Substitutions in a minibinder against phosphoglycolate phosphatase

The target was a bacterial phosphoglycolate phosphatase.

Target sequence: MSARGPRPSAVIFDLDGTLVDSLADIATAMNAALAELGLRGHAPAAYRDFIGDGVEPMAQRALPPERRDPVSVAACVALWRPRYLAGLVEQTRPYPGISELLAALTARGLRLAVLSNKADDLTARIVAALFPGSPFAEVRGAREGVPKKPDPTAALAIAEALGAAPEGCLYVGDTAIDLETAQAAAMVPVGVLWGFRPEQLRERAPARLLERPPELLNLL

Starting binder, the first template: MSRRERRLKRLLVSAGFSEEDAEDIYEYIVKKVEAALPPDDPEYEEAIEAKVRRLVAIQRRVQRRR

Co-folded model of the target and the binder:
């Protein structure tokens, strides 16, 4: 037990690439938006590199370099959103082991939350669709006037709402943004290798790196 | 605008989608269904309605939690 901090009382999860494999639905909707603009789409795998810091940066990366001005990005996002909503969770599923993990954490008395840079309404809809038992006490996506990850503001607000000290929060995510968020919030960073950016996590080599969801229980 | 189209758009709005979102969602659902089924296919209208009802059910769960 020598490397362990305080016993955790809460777990905060990223959504896309951590709880749910949403790559196909995100990519399908963006490729349809790009096609509407007369532009070439991308292989779904390329979207692993575009996702994580909000829809506007994702759209910007998907657009050709000459179409990355803010007006063009906003138009692309406006096309993407209804396409994503129309096919919501058609291909999106929890990663294997996630549902069992959430149940096990709840049974152990941990408070659970979601924090995503995805729009707040989309975050809420996906969680409602895929986790109907409502295991999360807090579910937050990107909100007007609240800085996105890696700014710690939303993570700290969640810890407060959960009644947890930051040092007692495991922050679980699949990208470098999540590790940075945890560090900025003085929370315990936990990287997961099953999501979108395992290479980022291997390069950062955080002390806690998981290959499969049940391994999180070893950190309690 | 058909009676079904008007009803389904209103259903989306009553479930909590903005009027703009409901319009855009409906239009794209029609495009998706038309990619697989011609408008005269006997399952065309039901396919559109099924996709709309699925979104409404999700949104009503979100509203009950707020």
């Amino acid at each position: 037990m020598s490397a362990r901090g305080p016993r955790p009382s809460a777990v905060i999860f990223d959504l896309d690439g951590t709880l749910v494999d949403s790559l196909a639905d995100i990519a399908t909707a963006m490729n349809a938006a790009l096609a509407e603009l007369g532009l070439r789409g991308h292989a779904p795998a390329a979207y692993r590199d575009f996702i994580g810091d909000g829809v506007e940066p994702m759209a910007q990366r998907a657009l050709p370099p000459e179409r990355r001005d803010p007006v063009s990005v906003a138009a692309c996002v406006a096309l993407w959103r209804p396409r994503y909503l129309a096919g919501l969770v058609e291909q999106t599923r929890p990663y294997p082991g996630i549902s069992e993990l959430l149940a096990a954490l709840t049974a152990r008395g941990l408070r659970l939350a979601v924090l995503s840079n995805k729009a707040d309404d989309l975050t809420a809809r996906i969680v409602a669709a895929l986790f109907p038992g409502s295991p999360f006490a807090e579910v937050r996506g990107a909100r007007e006037g609240v800085p996105k990850k890696p700014d710690p503001t939303a993570a700290l607000a969640i810890a407060e709402a959960l009644g947890a000290a930051p040092e007692g929060c495991l922050y679980v995510g699949d990208t470098a943004i999540d590790l940075e968020t945890a560090q900025a919030a003085a929370m315990v960073p936990v990287g997961v290798l099953w999501g979108f950016r395992p290479e980022q996590l291997r390069e950062r080599a955080p002390a806690r790196l998981l290959e499969r969801p049940p391994e999180l229980l070893n950190l309690l | 605008m058909s009676r079904r189209e008007r009803r389904l758009k209103r259903l989306l709005v009553s479930a909590g989608f903005s009027e703009e979102d409901a319009e855009d969602i409906y239009e794209y659902i029609v495009k998706k269904v038309e990619a697989a089924l011609p408008p005269d296919d006997p399952e065309y209208e039901e396919a559109i309605e099924a996709k709309v009802r699925r979104l409404v059910a999700i949104q009503r769960r979100v509203q009950r939690r707020r």

All structures and outcomes here were computed rather than measured, and real binding may differ.

The first mutant changed the binder's glutamine 59 to glutamate, which was predicted to stabilize the complex. Gln59, on the third helix, had formed a hydrogen bond with the target's Arg125. Glutamate, similar in size but negatively charged, made this a salt bridge, the likely source of the gain. This mutant became the template.

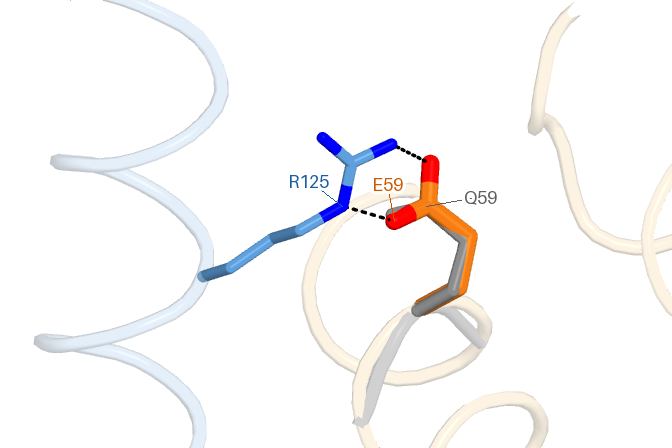
Glutamine 59 to glutamate beside Arg125, with the old side chain gray, the new one orange and target residues blue. Only one of the repeated predictions is pictured each time, with dashes for its possible hydrogen bonds; only those that persist from model to model count as bonds in the text.

With lysine 31 to glycine and arginine 54 to alanine, predicted affinity came out far behind the template's. Lys31, on the second helix, had paired with the target's Glu36, while Arg54, on the third, had hydrogen-bonded to the backbone of its Leu88. Neither small replacement kept a steady contact, and their shares of the loss could not be separated.

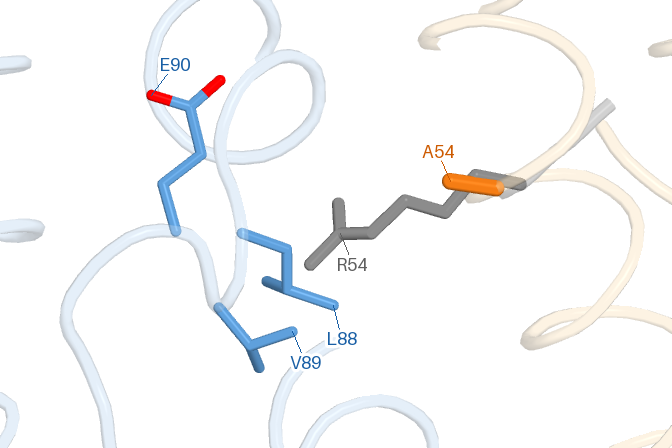
Arginine 54 to alanine, with the target's Leu88, Val89 and Glu90.

For glutamate 59 to tyrosine, computed affinity declined sharply. The ring lay against the target's Leu88 and Arg125 and hydrogen-bonded to its Leu85 backbone, but the salt bridge was gone. The binder also shifted, pulling its Lys32 and Lys51 out of their salt bridges with the target's Glu90. The new contacts apparently could not repay those losses.

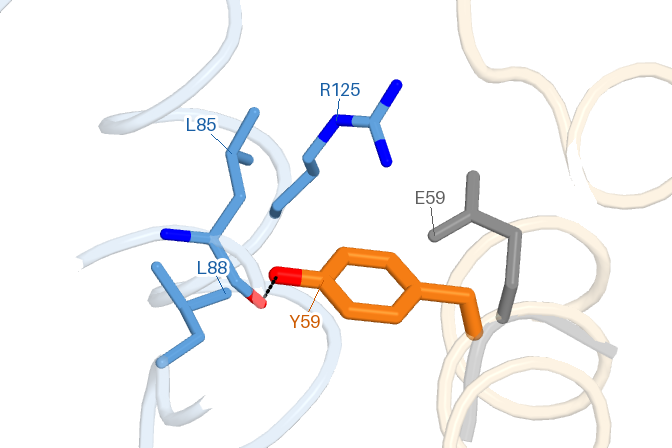
Glutamate 59 to tyrosine near the target's Leu85, Leu88 and Arg125, with the old binder laid onto the new pose.

The next mutant took both aspartate 24 and isoleucine 25 to tyrosine, and was modelled as a far weaker binder. Both second-helix residues had rested against the target's Pro82, with Ile25 also reaching its Leu85. The mutant could not be placed reliably, perhaps because the rings needed more room than this surface offered.

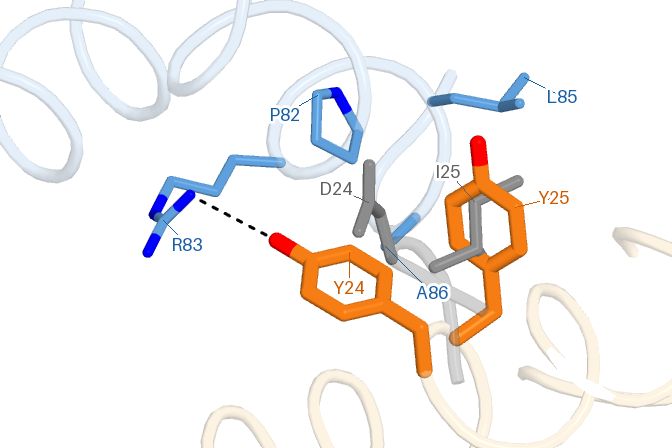
Aspartate 24 and isoleucine 25 to tyrosine, with the target's Pro82, Arg83, Leu85 and Ala86.

On the prediction, phenylalanine 17 to histidine together with isoleucine 58 to glycine would make binding weaker. In the binder's loop, His17 kept the old contact with the target's Arg125, adding a hydrogen bond to it and a contact with Leu85. Gly58, however, gave up isoleucine's packing against the target's Leu88, Arg125 and Ala129. The binder shifted and lost its bridges to Glu90. Removing that hydrophobic side chain was a plausible cause, though it was not tested alone.

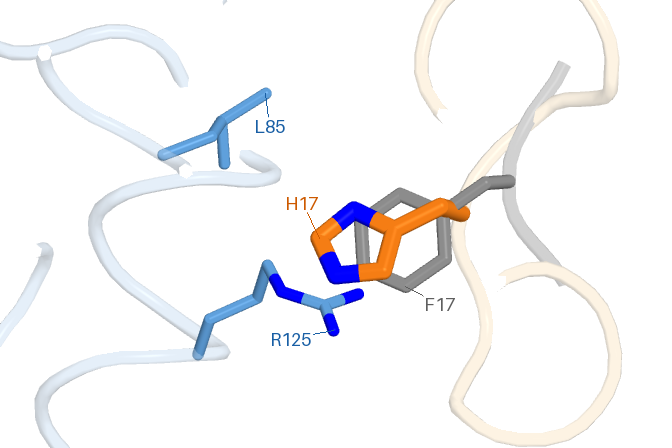
Phenylalanine 17 to histidine, with the target's Leu85 and Arg125.

Taken alone, arginine 65 to methionine was expected to bind about as tightly as the template. Near the binder's C-terminus, Arg65 had hydrogen-bonded to the target's Ser134 and Phe136 backbone. Methionine instead leaned on the target's Ala128 and Ser134, seemingly an even trade. The template kept arginine.

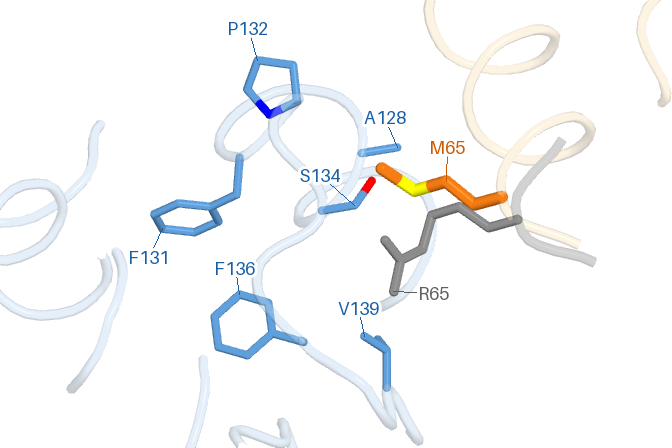
Arginine 65 to methionine, with target residues including Ala128, Ser134 and Phe136.

Combining lysine 31 to aspartate with glutamate 59 to glutamine destabilized the modelled complex. Asp31 lost the salt bridge to the target's Glu36, and Gln59 returned to a simple hydrogen bond with its Arg125. That reversal undid the first mutant's gain, so it could explain the decline without any cost from Asp31.

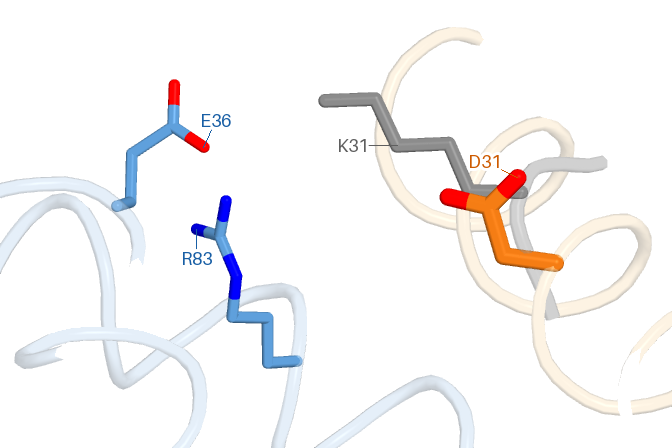
Lysine 31 to aspartate, with the target's Glu36 and Arg83.

The predicted affinity of lysine 51 to asparagine plus valine 62 to aspartate fell far short of the template's. On the third helix, Lys51 had paired with the target's Glu90, and Val62 had nestled against its Ala124 and Arg125. No dependable binding position emerged. Removing a charge pair or putting a charge into a packed site could each have been responsible.

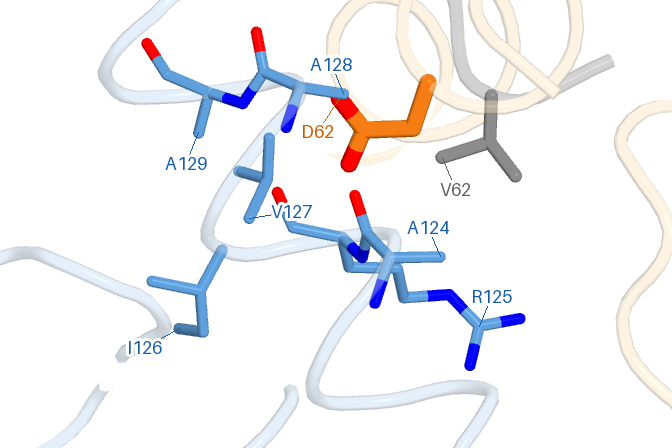
Valine 62 to aspartate, laid onto the earlier pose beside target residues Ala124 through Ala129.

For arginine 61 to tyrosine, predicted affinity declined. Tyrosine still touched the target's Ala128, but its hydrogen bond went to the backbone of Gly133 instead of Ala128. The binder's Ile58 also lost touch with the target's Leu88, hinting that the ring disturbed nearby packing.

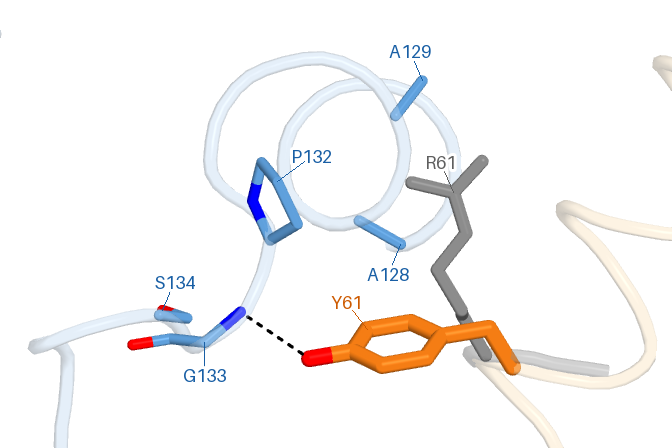
Arginine 61 to tyrosine, with target residues including Ala128 and Gly133.

Valine 62 to leucine was modelled as neither a stronger nor a weaker binder. Leucine stayed against the target's Ala124 and swapped a contact with Arg125 for one with Ala128. Either aliphatic side chain seemed to suit this alanine-rich surface, and valine stayed.

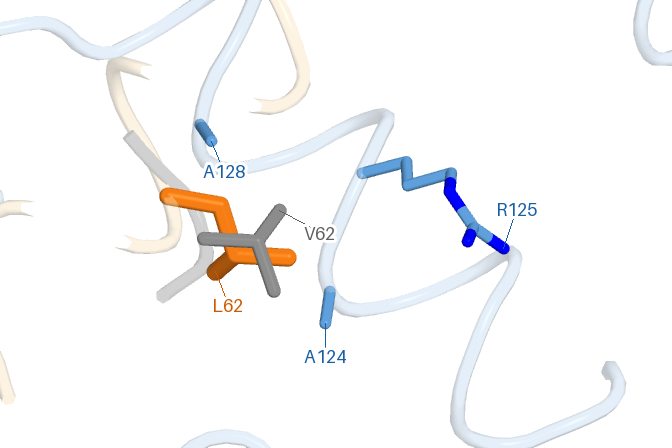
Valine 62 to leucine, with the target's Ala124, Arg125 and Ala128.

Lysine 31 to arginine with glutamate 59 to arginine would, on the prediction, make binding much weaker. The old residues had bridged to the target's Glu36 and Arg125, respectively, and the mutant had no reliable placement. Position 31 kept its charge, whereas position 59 now set one arginine against another. That repulsion was the likelier cause, though it was not isolated.

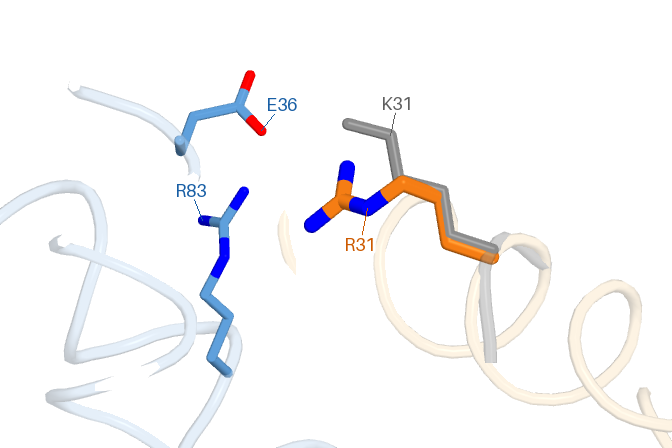
Lysine 31 to arginine, laid onto the earlier pose beside the target's Glu36 and Arg83.

By itself, arginine 54 to tryptophan was predicted to bind less tightly than the template. The ring spread over the target's Leu88, Val89 and Ala129, replacing the hydrogen bond to the Leu88 backbone. Elsewhere, the binder's Lys31 lost the target's Glu36 and its Leu55 lost Leu85. Accommodating the bulk may have cost more than the added packing returned.

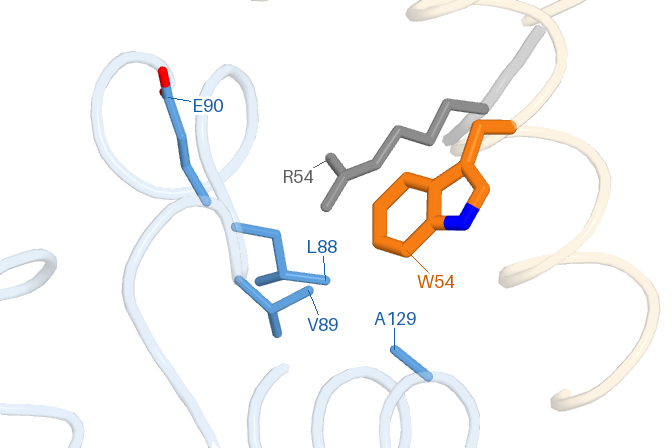
Arginine 54 to tryptophan, with the target's Leu88, Val89, Glu90 and Ala129.

Isoleucine 25 to phenylalanine greatly destabilized the predicted complex. The ring touched the same target residues, Pro82 and Leu85, but the binder's Asp21 lost its salt bridge to the target's Arg81, and its Phe17 left Arg125. The larger side chain probably pushed this end of the interface apart.

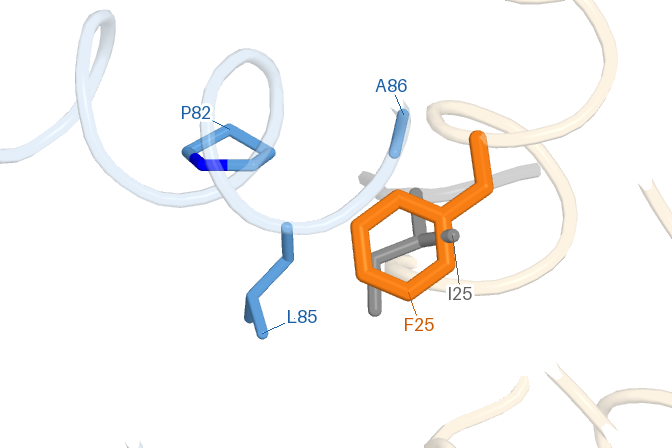
Isoleucine 25 to phenylalanine, with the target's Pro82, Leu85 and Ala86.

With aspartate 24 to glycine and arginine 54 to lysine, computed affinity came out ahead of the template's. Gly24 only grazed the target's Pro82, and Lys54 just brushed its Leu88 and Val89, without the old hydrogen bond. The binder's Asp21 gained a contact with the target's Leu85, while its Leu55 and Ile58 lost some packing. These contacts did not explain the improvement, and neither substitution could be credited alone. Both were carried into the new template.

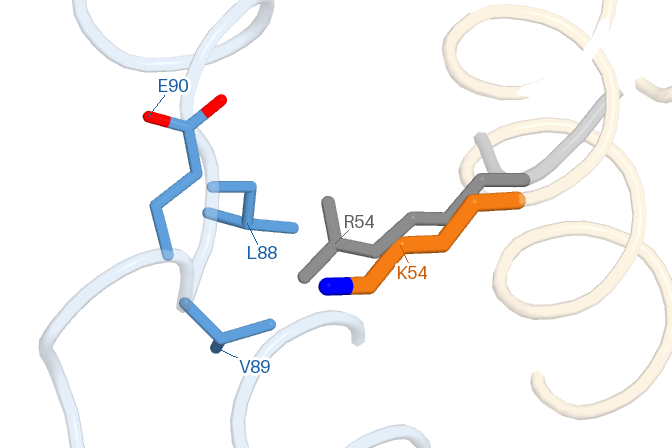
Arginine 54 to lysine, with the target's Leu88, Val89 and Glu90.

For phenylalanine 17 to glutamate, modelled affinity dropped. Glu17 formed a salt bridge with the target's Arg125 in place of the ring's packing, and the binder's Asp21 slipped off the target's Leu85. With Glu59 already paired to that arginine, another acid may have been worth less than a ring covering it.

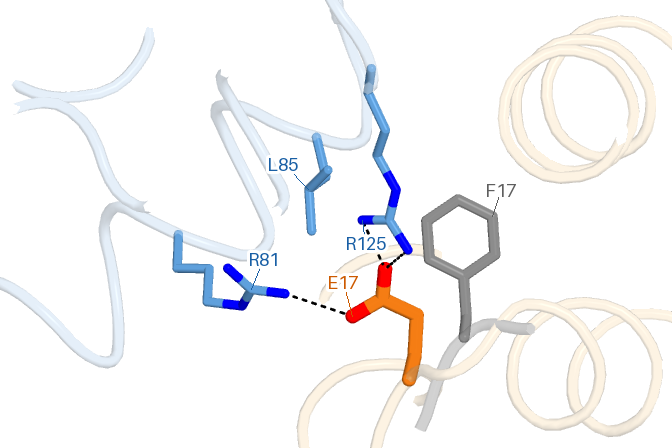
Phenylalanine 17 to glutamate, with the target's Arg81, Leu85 and Arg125.

The mutant changing glutamate 19 to arginine was predicted to bind about as well as the template. Neither side chain at this second-helix position made steady contact with the target, which probably explained why reversing the charge mattered so little. Glutamate was retained.

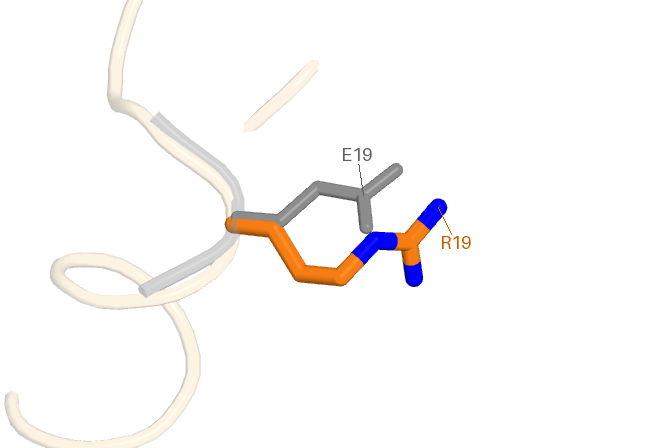
Glutamate 19 to arginine, with no target residue close enough to draw.

According to the prediction, isoleucine 25 to lysine would weaken binding greatly. Ile25 had sat against the target's Leu85, and with lysine the binder found no convincing position. A charged side chain was presumably a poor match for that hydrophobic patch.

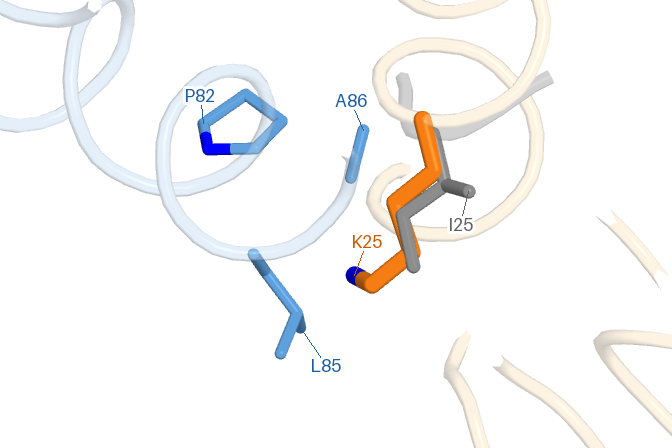
Isoleucine 25 to lysine, with the target's Pro82, Leu85 and Ala86.

A mutant with arginine 61 to alanine and glutamine 63 to proline was expected to bind about as tightly as the template. Ala61 lost the hydrogen bond to the target's Ala128 and scarcely reached it, while position 63 had no steady contact before or after. That bond appeared dispensable, and proline's usual helix penalty may have mattered little so near the chain's end. Neither substitution was kept.

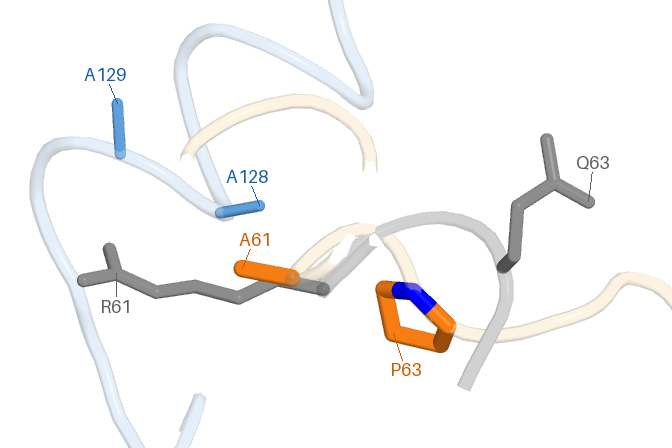
Arginine 61 to alanine and glutamine 63 to proline, with the target's Ala128 and Ala129.

The best design overall carried aspartate 24 to glycine, arginine 54 to lysine and glutamine 59 to glutamate. It had a confidently modelled interface and was predicted to bind far better than the starting design.

Final sequence: MSRRERRLKRLLVSAGFSEEDAEGIYEYIVKKVEAALPPDDPEYEEAIEAKVRKLVAIERRVQRRR

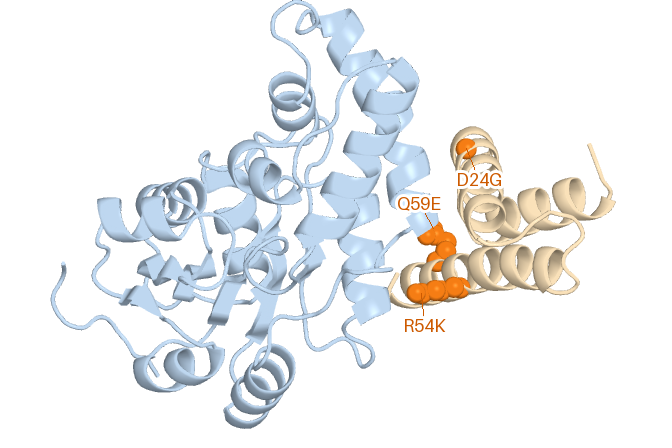
The final complex, with the target pale blue, the binder pale orange and the side chains that differ from the start as orange spheres.

For this target, the predictions favored surrounding its Arg125 with an acid at binder position 59, a phenylalanine at 17 and aliphatic side chains at 58 and 62. They also favored isoleucine at binder position 25 against the target's Leu85, beside Tyr28 and Ile29 on its Ala86. Salt bridges from the binder's Asp21 to Arg81, and from its Lys32 and Lys51 to Glu90, completed the interface, although none of these was tested alone.

Binder positions 19, 63 and 65 tolerated the substitutions tried, as did 61 for alanine. The predictions argued against tyrosine at 59 or 61, tryptophan at 54, an acid at 17, and a ring or lysine at 25. Less certainly, since they came in pairs, they also disfavored arginine at 59, glycine at 58 and aspartate at 62.